Nanobody variants against a Pseudomonadota ferredoxin

An asparagine on a strand of this Pseudomonadota ferredoxin sits where the nanobody's CDR1, CDR3 and framework meet, offering an amide that can both donate and accept hydrogen bonds. All structures here are computed, and every binding change reflects a prediction model's assessment of the interface, not a measurement.

The target sequence is: MPRGCKCKGHIMISVTFITNDNKVLQGPENSNLLRISLRGQGGIPFKCGGGLCGTCKCRIEQGQEHVDAVKPKERKHLSDEQIDQGYRMACQTFVNGDVSVSW

The starting nanobody is: EVQLLESGGGEVQPGGSLRLSCAASGFTISDYQMSWYRQAPGKQREWVSTILTNGNIVYAESVKGRFTISRDNAKNTLYLQMSSLRAEDTAVYYCAALRLLGGRTIVLKYWGQGTLVTVKP

Co-folded model of the target and the binder:
Amino acid sequence: MPRGCKCKGHIMISVTFITNDNKVLQGPENSNLLRISLRGQGGIPFKCGGGLCGTCKCRIEQGQEHVDAVKPKERKHLSDEQIDQGYRMACQTFVNGDVSVSW
Amino acid sequence: EVQLLESGGGEVQPGGSLRLSCAASGFTISDYQMSWYRQAPGKQREWVSTILTNGNIVYAESVKGRFTISRDNAKNTLYLQMSSLRAEDTAVYYCAALRLLGGRTIVLKYWGQGTLVTVKP
């Protein structure tokens, strides 16, 4: 039997990059948002990838229930108002369902 | 046949207003995420506004408060009301549609041909 028999229960999530012409990229559950963007040229800005510089700021426009909680590192770059509006640091954000993002 | 046909572009003075229309055929716009994008000469295409599949409306910061996206499902037409126009709003404006089907394995994505908006200096 060939290696890698595919199970039908594997769940893929989709990220729509509104700002980059509605580009749609896919990944497995619990994928890092910035890593999806870098791998598929999703277009989210970045400099460091580690959450230190604040460059990877984006807004979750749809699917906020599908992202993990805001992390303390993010509050160094995001005001309380921005967090309430759905802004996240993409490098700190993990996705477990479909989301649409802008920046 | 799927088509998105933009209209309503033209020349306008700074501070003026225009209303763009995008007539859709071959699909029902209420089933799609509908957007406006624009491209100025020599620049990359820029997002303007979107009506999301949940009905929420979002705008790029550069146009918030000046532009209004709307749709008329009976006419299958998307609109962009632009006001307080500035020279930097000069661009070709494109209508776009997106829908995910088949458990997200099918991406339906359509673009119009564009309509030119020129804001004279």

Numbering runs sequentially along each chain, not by an antibody scheme. That asparagine is target N22. To either side, CDR2 meets target E61 and Q62, while CDR3 lies over target V24 and reaches Q26 and D98. Each design is made from, and compared with, the best so far, called the template.

The first design swaps S35→L in CDR1 and is predicted to strengthen binding. Serine only grazes target N22, whereas leucine rests against it, probably filling spare room. Nearby, binder T50 gains a hydrogen bond to N22 and binder L52 reaches target I18 and S100, though framework Y37 loses contacts. L35 enters the template.

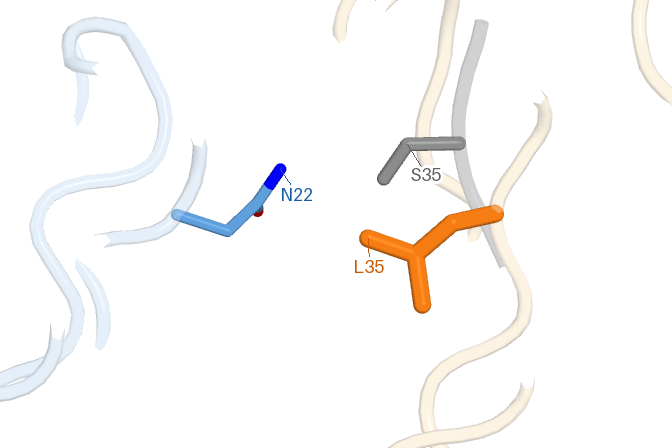
S35→L is shown with the old side chain in gray, the new in orange and target N22 in blue. These views use one predicted model apiece and draw its polar contacts as dashes; the text counts only contacts that most of the models share.

Combining L35→S, N54→L and G102→H makes binding far less likely, by the model. In the template, binder N54 hydrogen-bonds with target E61 and Q62, while G102 has no steady partner. Leucine cannot replace the amide's bonding, but the variant has no reliable pose, and the swaps cannot be separated.

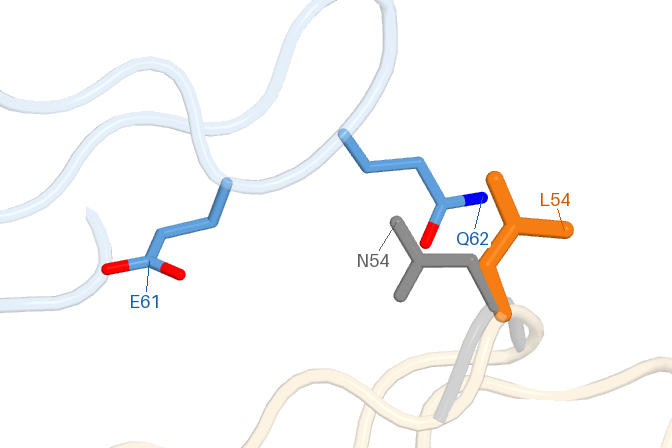
N54→L is overlaid on the template's pose beside target E61 and Q62.

With T50→Y, N54→T and T105→S, predicted binding weakens sharply. Each swap alters a contact residue: T50 bonds to target N22, N54 to E61 and Q62, and T105 leans on Q26. The model cannot place this design with confidence, leaving the cause open.

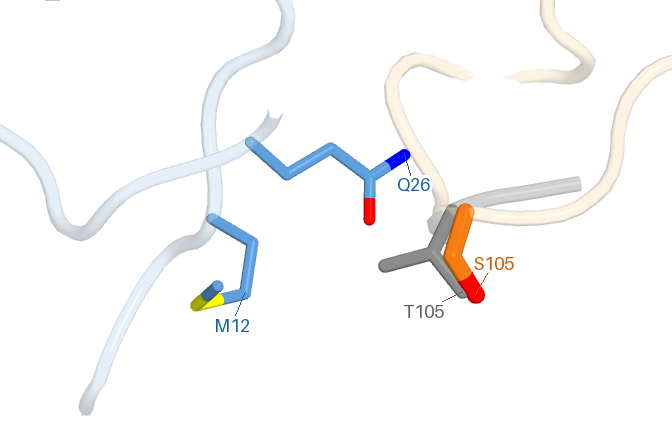
T105→S is overlaid on the template's pose near target M12 and Q26.

N54→S alone is predicted to weaken binding greatly. Serine keeps contact with target Q62 and even adds a hydrogen bond there, but loses asparagine's bond to the E61 backbone. This CDR2 position seems to need the amide's longer reach.

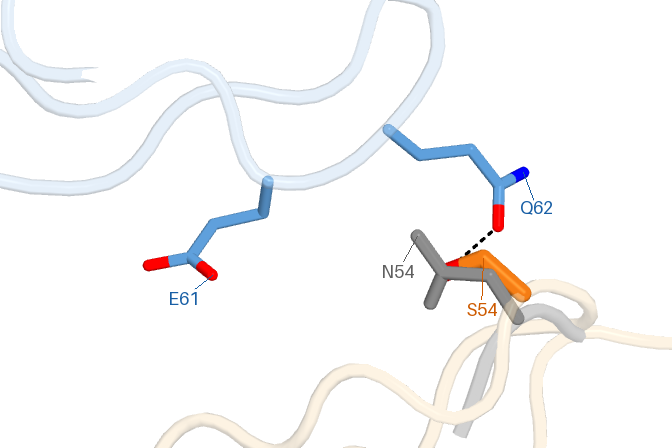
N54→S appears beside target E61 and Q62.

The swap N54→D leaves the nanobody much less likely to bind, by the model, with no dependable pose. Aspartate has asparagine's shape, but its side chain cannot donate a hydrogen bond and brings negative charge toward target E61. Either difference could explain the loss.

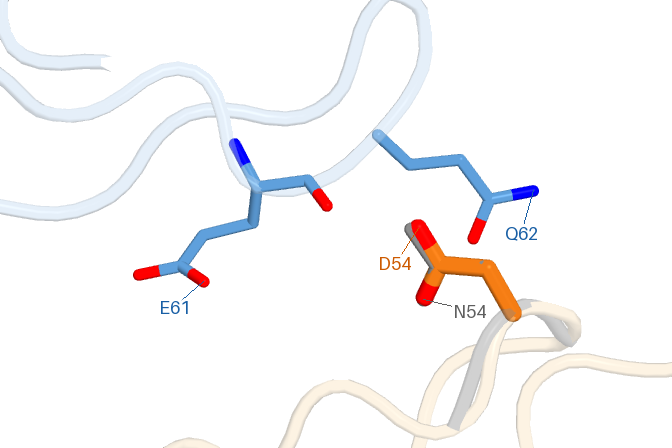
N54→D is set on the template's pose with target E61 and Q62.

Further along CDR2, N56→E brings a large predicted loss of binding. The asparagine hydrogen-bonds to both backbone and side chain of target E61. The variant's placement is uncertain, but repulsion between neighbouring glutamates is a reasonable inference.

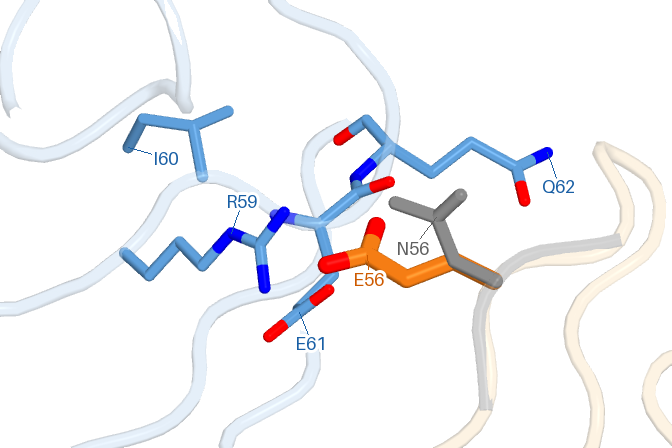
N56→E is set on the template's pose near target R59, I60, E61 and Q62.

A design carrying L35→S, G103→R and T105→L leaves predicted binding about the same. S35 trades packing against target N22 for a hydrogen bond, R103 finds no steady partner, and L105 rests on target Q26 as threonine did. Binder L52 slips off target S100. The template stays as it is.

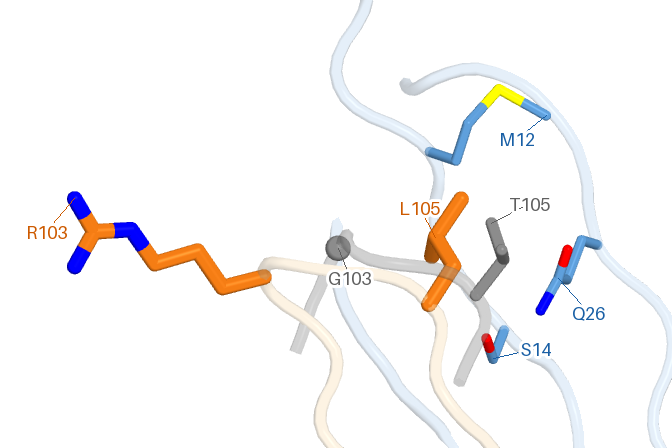
T105→L and G103→R appear with target M12, S14 and Q26.

Together, L35→Y, L52→G and T105→G are predicted to weaken binding severely. The nanobody docks differently: Y35 meets target I18 instead of N22, and G105 bonds to target W103, away from Q26. G52 gives up leucine's packing against target I18, E61, Q62 and S100. Added bulk at 35 and a hollow at 52 could both drive the shift.

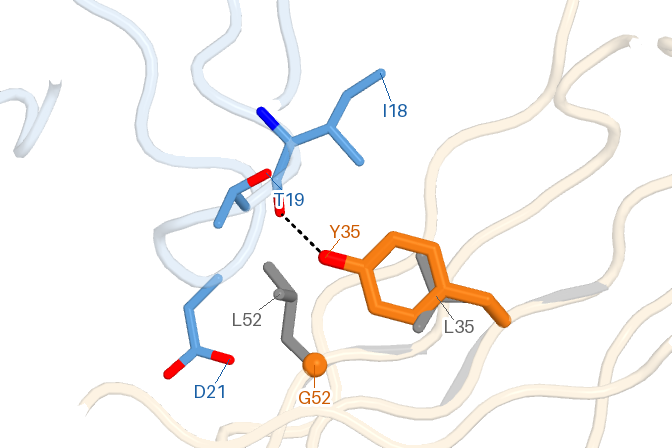
L52→G and L35→Y appear near target I18, T19 and D21, with the old binder laid onto the new pose.

In CDR3, L100→T makes binding more likely, by the model. Leucine lies against target V24 and D98; threonine keeps V24, adds S14 and hydrogen-bonds to that aspartate. Its methyl and hydroxyl appear to suit a spot where greasy and charged surfaces meet. The backbone of binder G102 also bonds to target D98, binder L98 settles against V24, and binder Q33 switches from target N22 to S100. T100 joins L35 in the template.

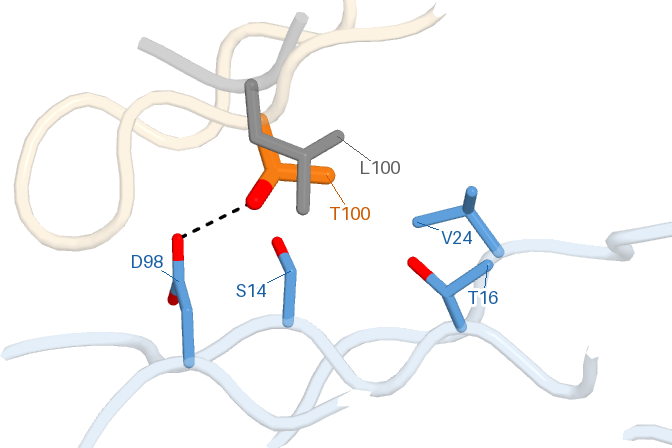
L100→T is shown among target S14, T16, V24 and D98.

At the same position, T100→I is predicted to weaken binding. Isoleucine is branched like threonine and still touches target S14 and V24, but the hydrogen bonds from binder 100 and G102 to target D98 disappear, and binder L98 and V107 leave V24. This points to the hydroxyl, more than the branching, as threonine's advantage.

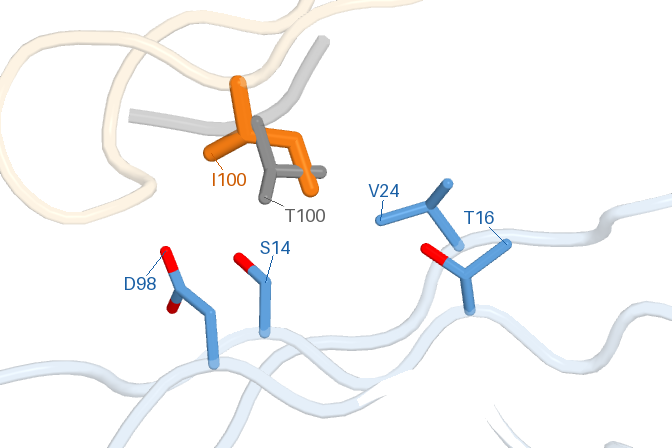
T100→I is shown among target S14, T16, V24 and D98.

Back in CDR1, L35→K sharply lowers the modelled likelihood of binding. Leucine's packing against target N22 gives way to no trustworthy pose. Lysine would probably bury a charge beside a neutral amide that cannot compensate for it.

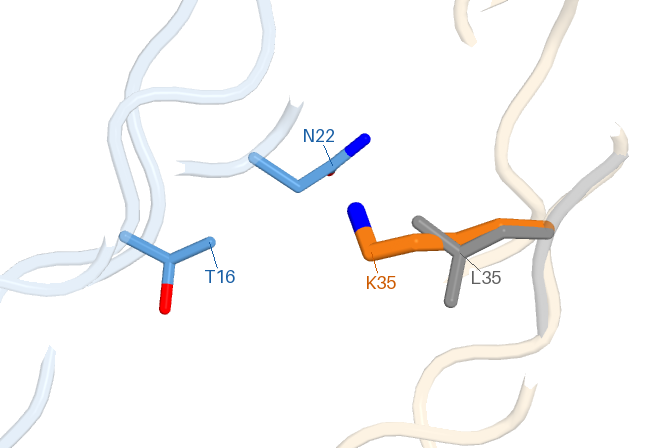
L35→K is placed on the template's pose near target T16 and N22.

The CDR3 swap L98→D is expected to weaken binding greatly. Leucine covers target V24, and the model finds no convincing arrangement with aspartate. A carboxylate would presumably pay to shed water against that hydrophobic side chain and gain little back.

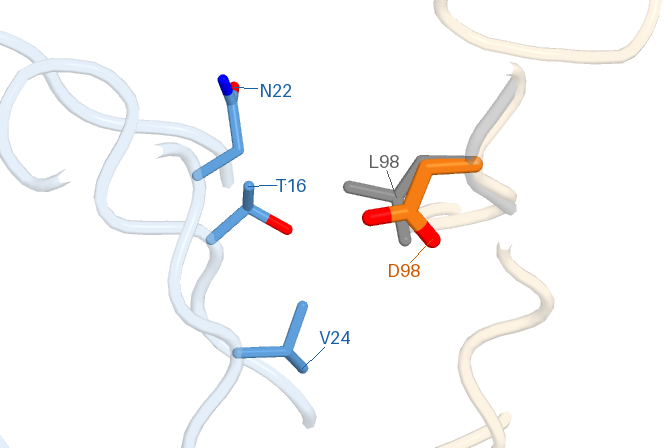
L98→D is placed on the template's pose near target T16, N22 and V24.

With N54→S, N56→Y and L98→Q, the nanobody is far less likely to bind, by the model. The swaps remove the asparagines that hold the target E61 backbone and make the residue over V24 polar. No reliable pose emerges. Since N54→S was already costly alone, this says little about the other two.

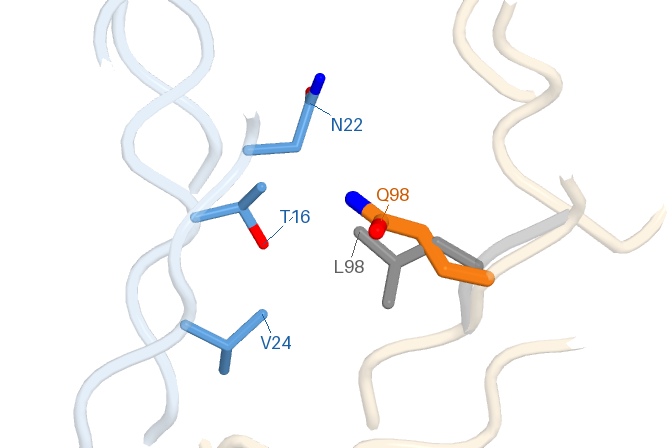
L98→Q is overlaid on the template's pose with target T16, N22 and V24.

The combination L35→S, G103→R and T105→G is predicted to strengthen binding. S35 hydrogen-bonds to target N22 in place of leucine's packing, and binder Q33 regains its bond there. R103 lies against target I11, which glycine only brushed. G105 loses threonine's packing on target M12 and Q26 but keeps the backbone bond to Q26. Glycine may let the loop settle differently, though no swap is isolated, and the similar earlier design differed at both 100 and 105. All three enter the template.

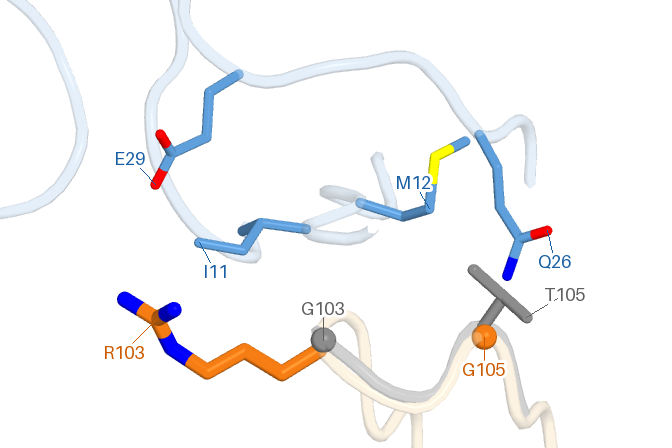
T105→G and G103→R appear with target I11, M12, Q26 and E29.

On this template, S35→K causes a large drop in predicted binding. Serine bonds to target N22, whereas the lysine variant cannot be placed reliably. Both serine and leucine can serve here, so the position seems to accept uncharged side chains of modest size.

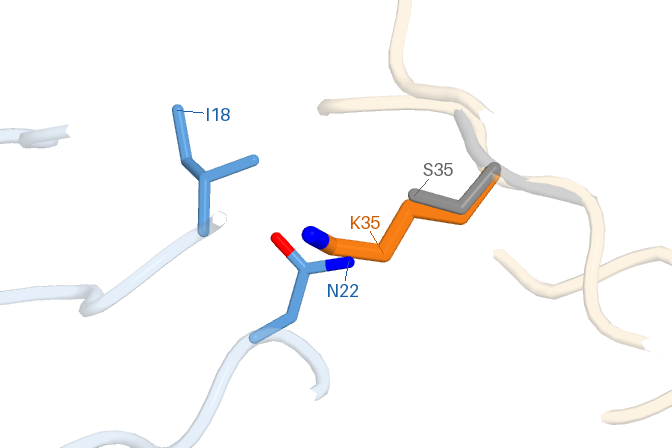
S35→K is set on the template's pose beside target I18 and N22.

In CDR2, L52→Y makes binding much less likely, by the model. Leucine nestles among target I18, E61 and Q62. A tyrosine ring may be too large for that space, though without a dependable pose, crowding remains an inference.

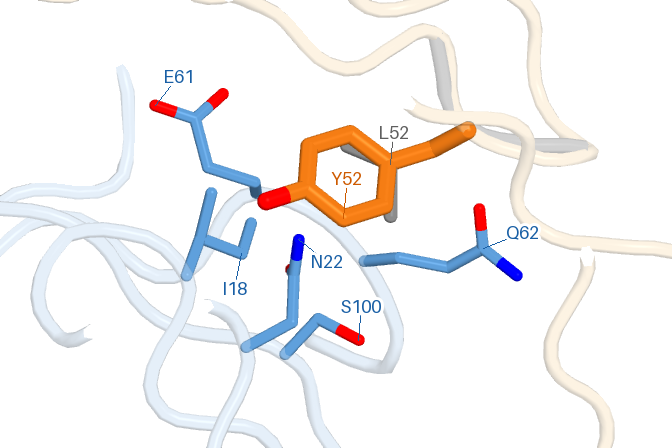
L52→Y is set on the template's pose among target I18, N22, E61, Q62 and S100.

The swap R103→M leaves predicted binding essentially unchanged. Methionine keeps the contact with target I11, adds I13 and E29, and forms a backbone-to-backbone hydrogen bond with M12. The contacts do not explain why this brings no gain. The template keeps arginine.

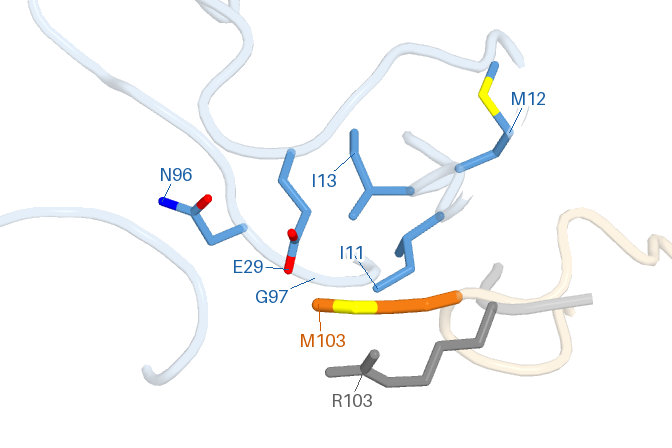
R103→M appears with target I11, M12, I13 and E29.

With I57→T in CDR2, the nanobody is about as likely to bind as before, by the model. Neither side chain steadily touches the target, which probably accounts for the tolerance, although binder V58 loses contact with target S102. I57 stays.

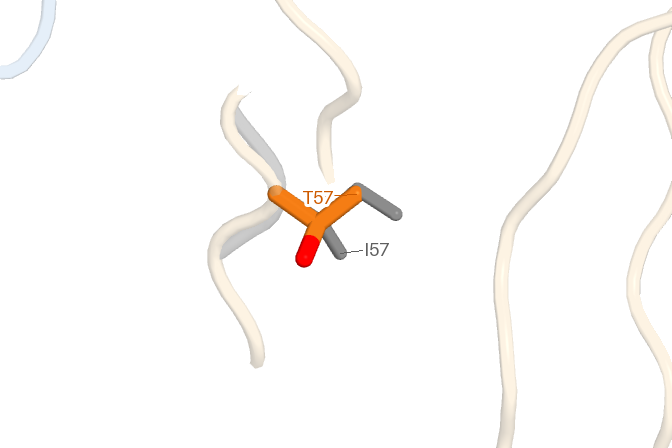
I57→T is shown with no target residue close enough to draw.

A design with S35→R, N56→S and V58→L is predicted to bind far more weakly. In the template, S35 bonds to target N22, N56 bonds to E61, and V58 fits against target I18, E61 and S102. The variant has no settled pose. Arginine recalls the trouble with lysine at 35, but any of the swaps could contribute.

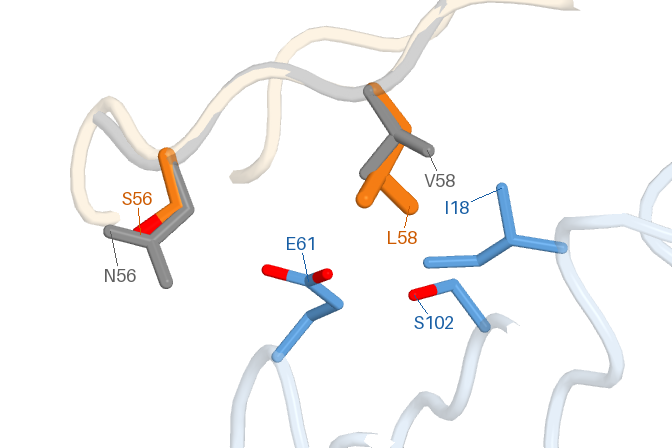
V58→L and N56→S are overlaid on the template's pose near target I18, E61 and S102.

The best design overall carries L100→T, G103→R and T105→G, with position 35 back at its starting serine. The model is confident of its interface and rates it far more likely to bind than the start.

Its sequence is: EVQLLESGGGEVQPGGSLRLSCAASGFTISDYQMSWYRQAPGKQREWVSTILTNGNIVYAESVKGRFTISRDNAKNTLYLQMSSLRAEDTAVYYCAALRTLGRRGIVLKYWGQGTLVTVKP

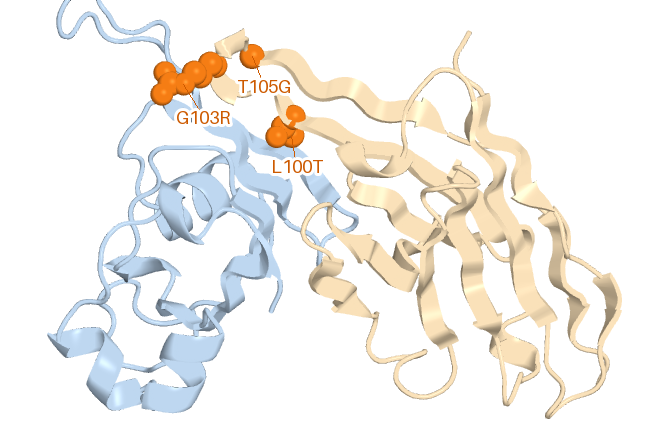
The whole final complex shows the target in pale blue and the binder in pale orange, with side chains that differ from the start as orange spheres.

For this target, the predictions favor neutral hydrogen-bonding groups around N22, supplied by binder Q33, S35, Y37 and T50, with leucine also workable at 35. At target E61 and Q62 they favor asparagines at binder 54 and 56, flanked by aliphatic L52 and V58, while framework W47 covers target I18, T19 and D21. In CDR3 they favor hydrophobic L98 and V107 over target V24, and threonine at 100 to bridge that patch and target D98. Binder R103 and G105 are favored only as part of a combination, and methionine does about as well at 103.

The predictions argue against positive charge at binder 35, acidic side chains at 54, 56 or 98, shortening 54 to serine, tyrosine at 52, and losing the hydroxyl at 100.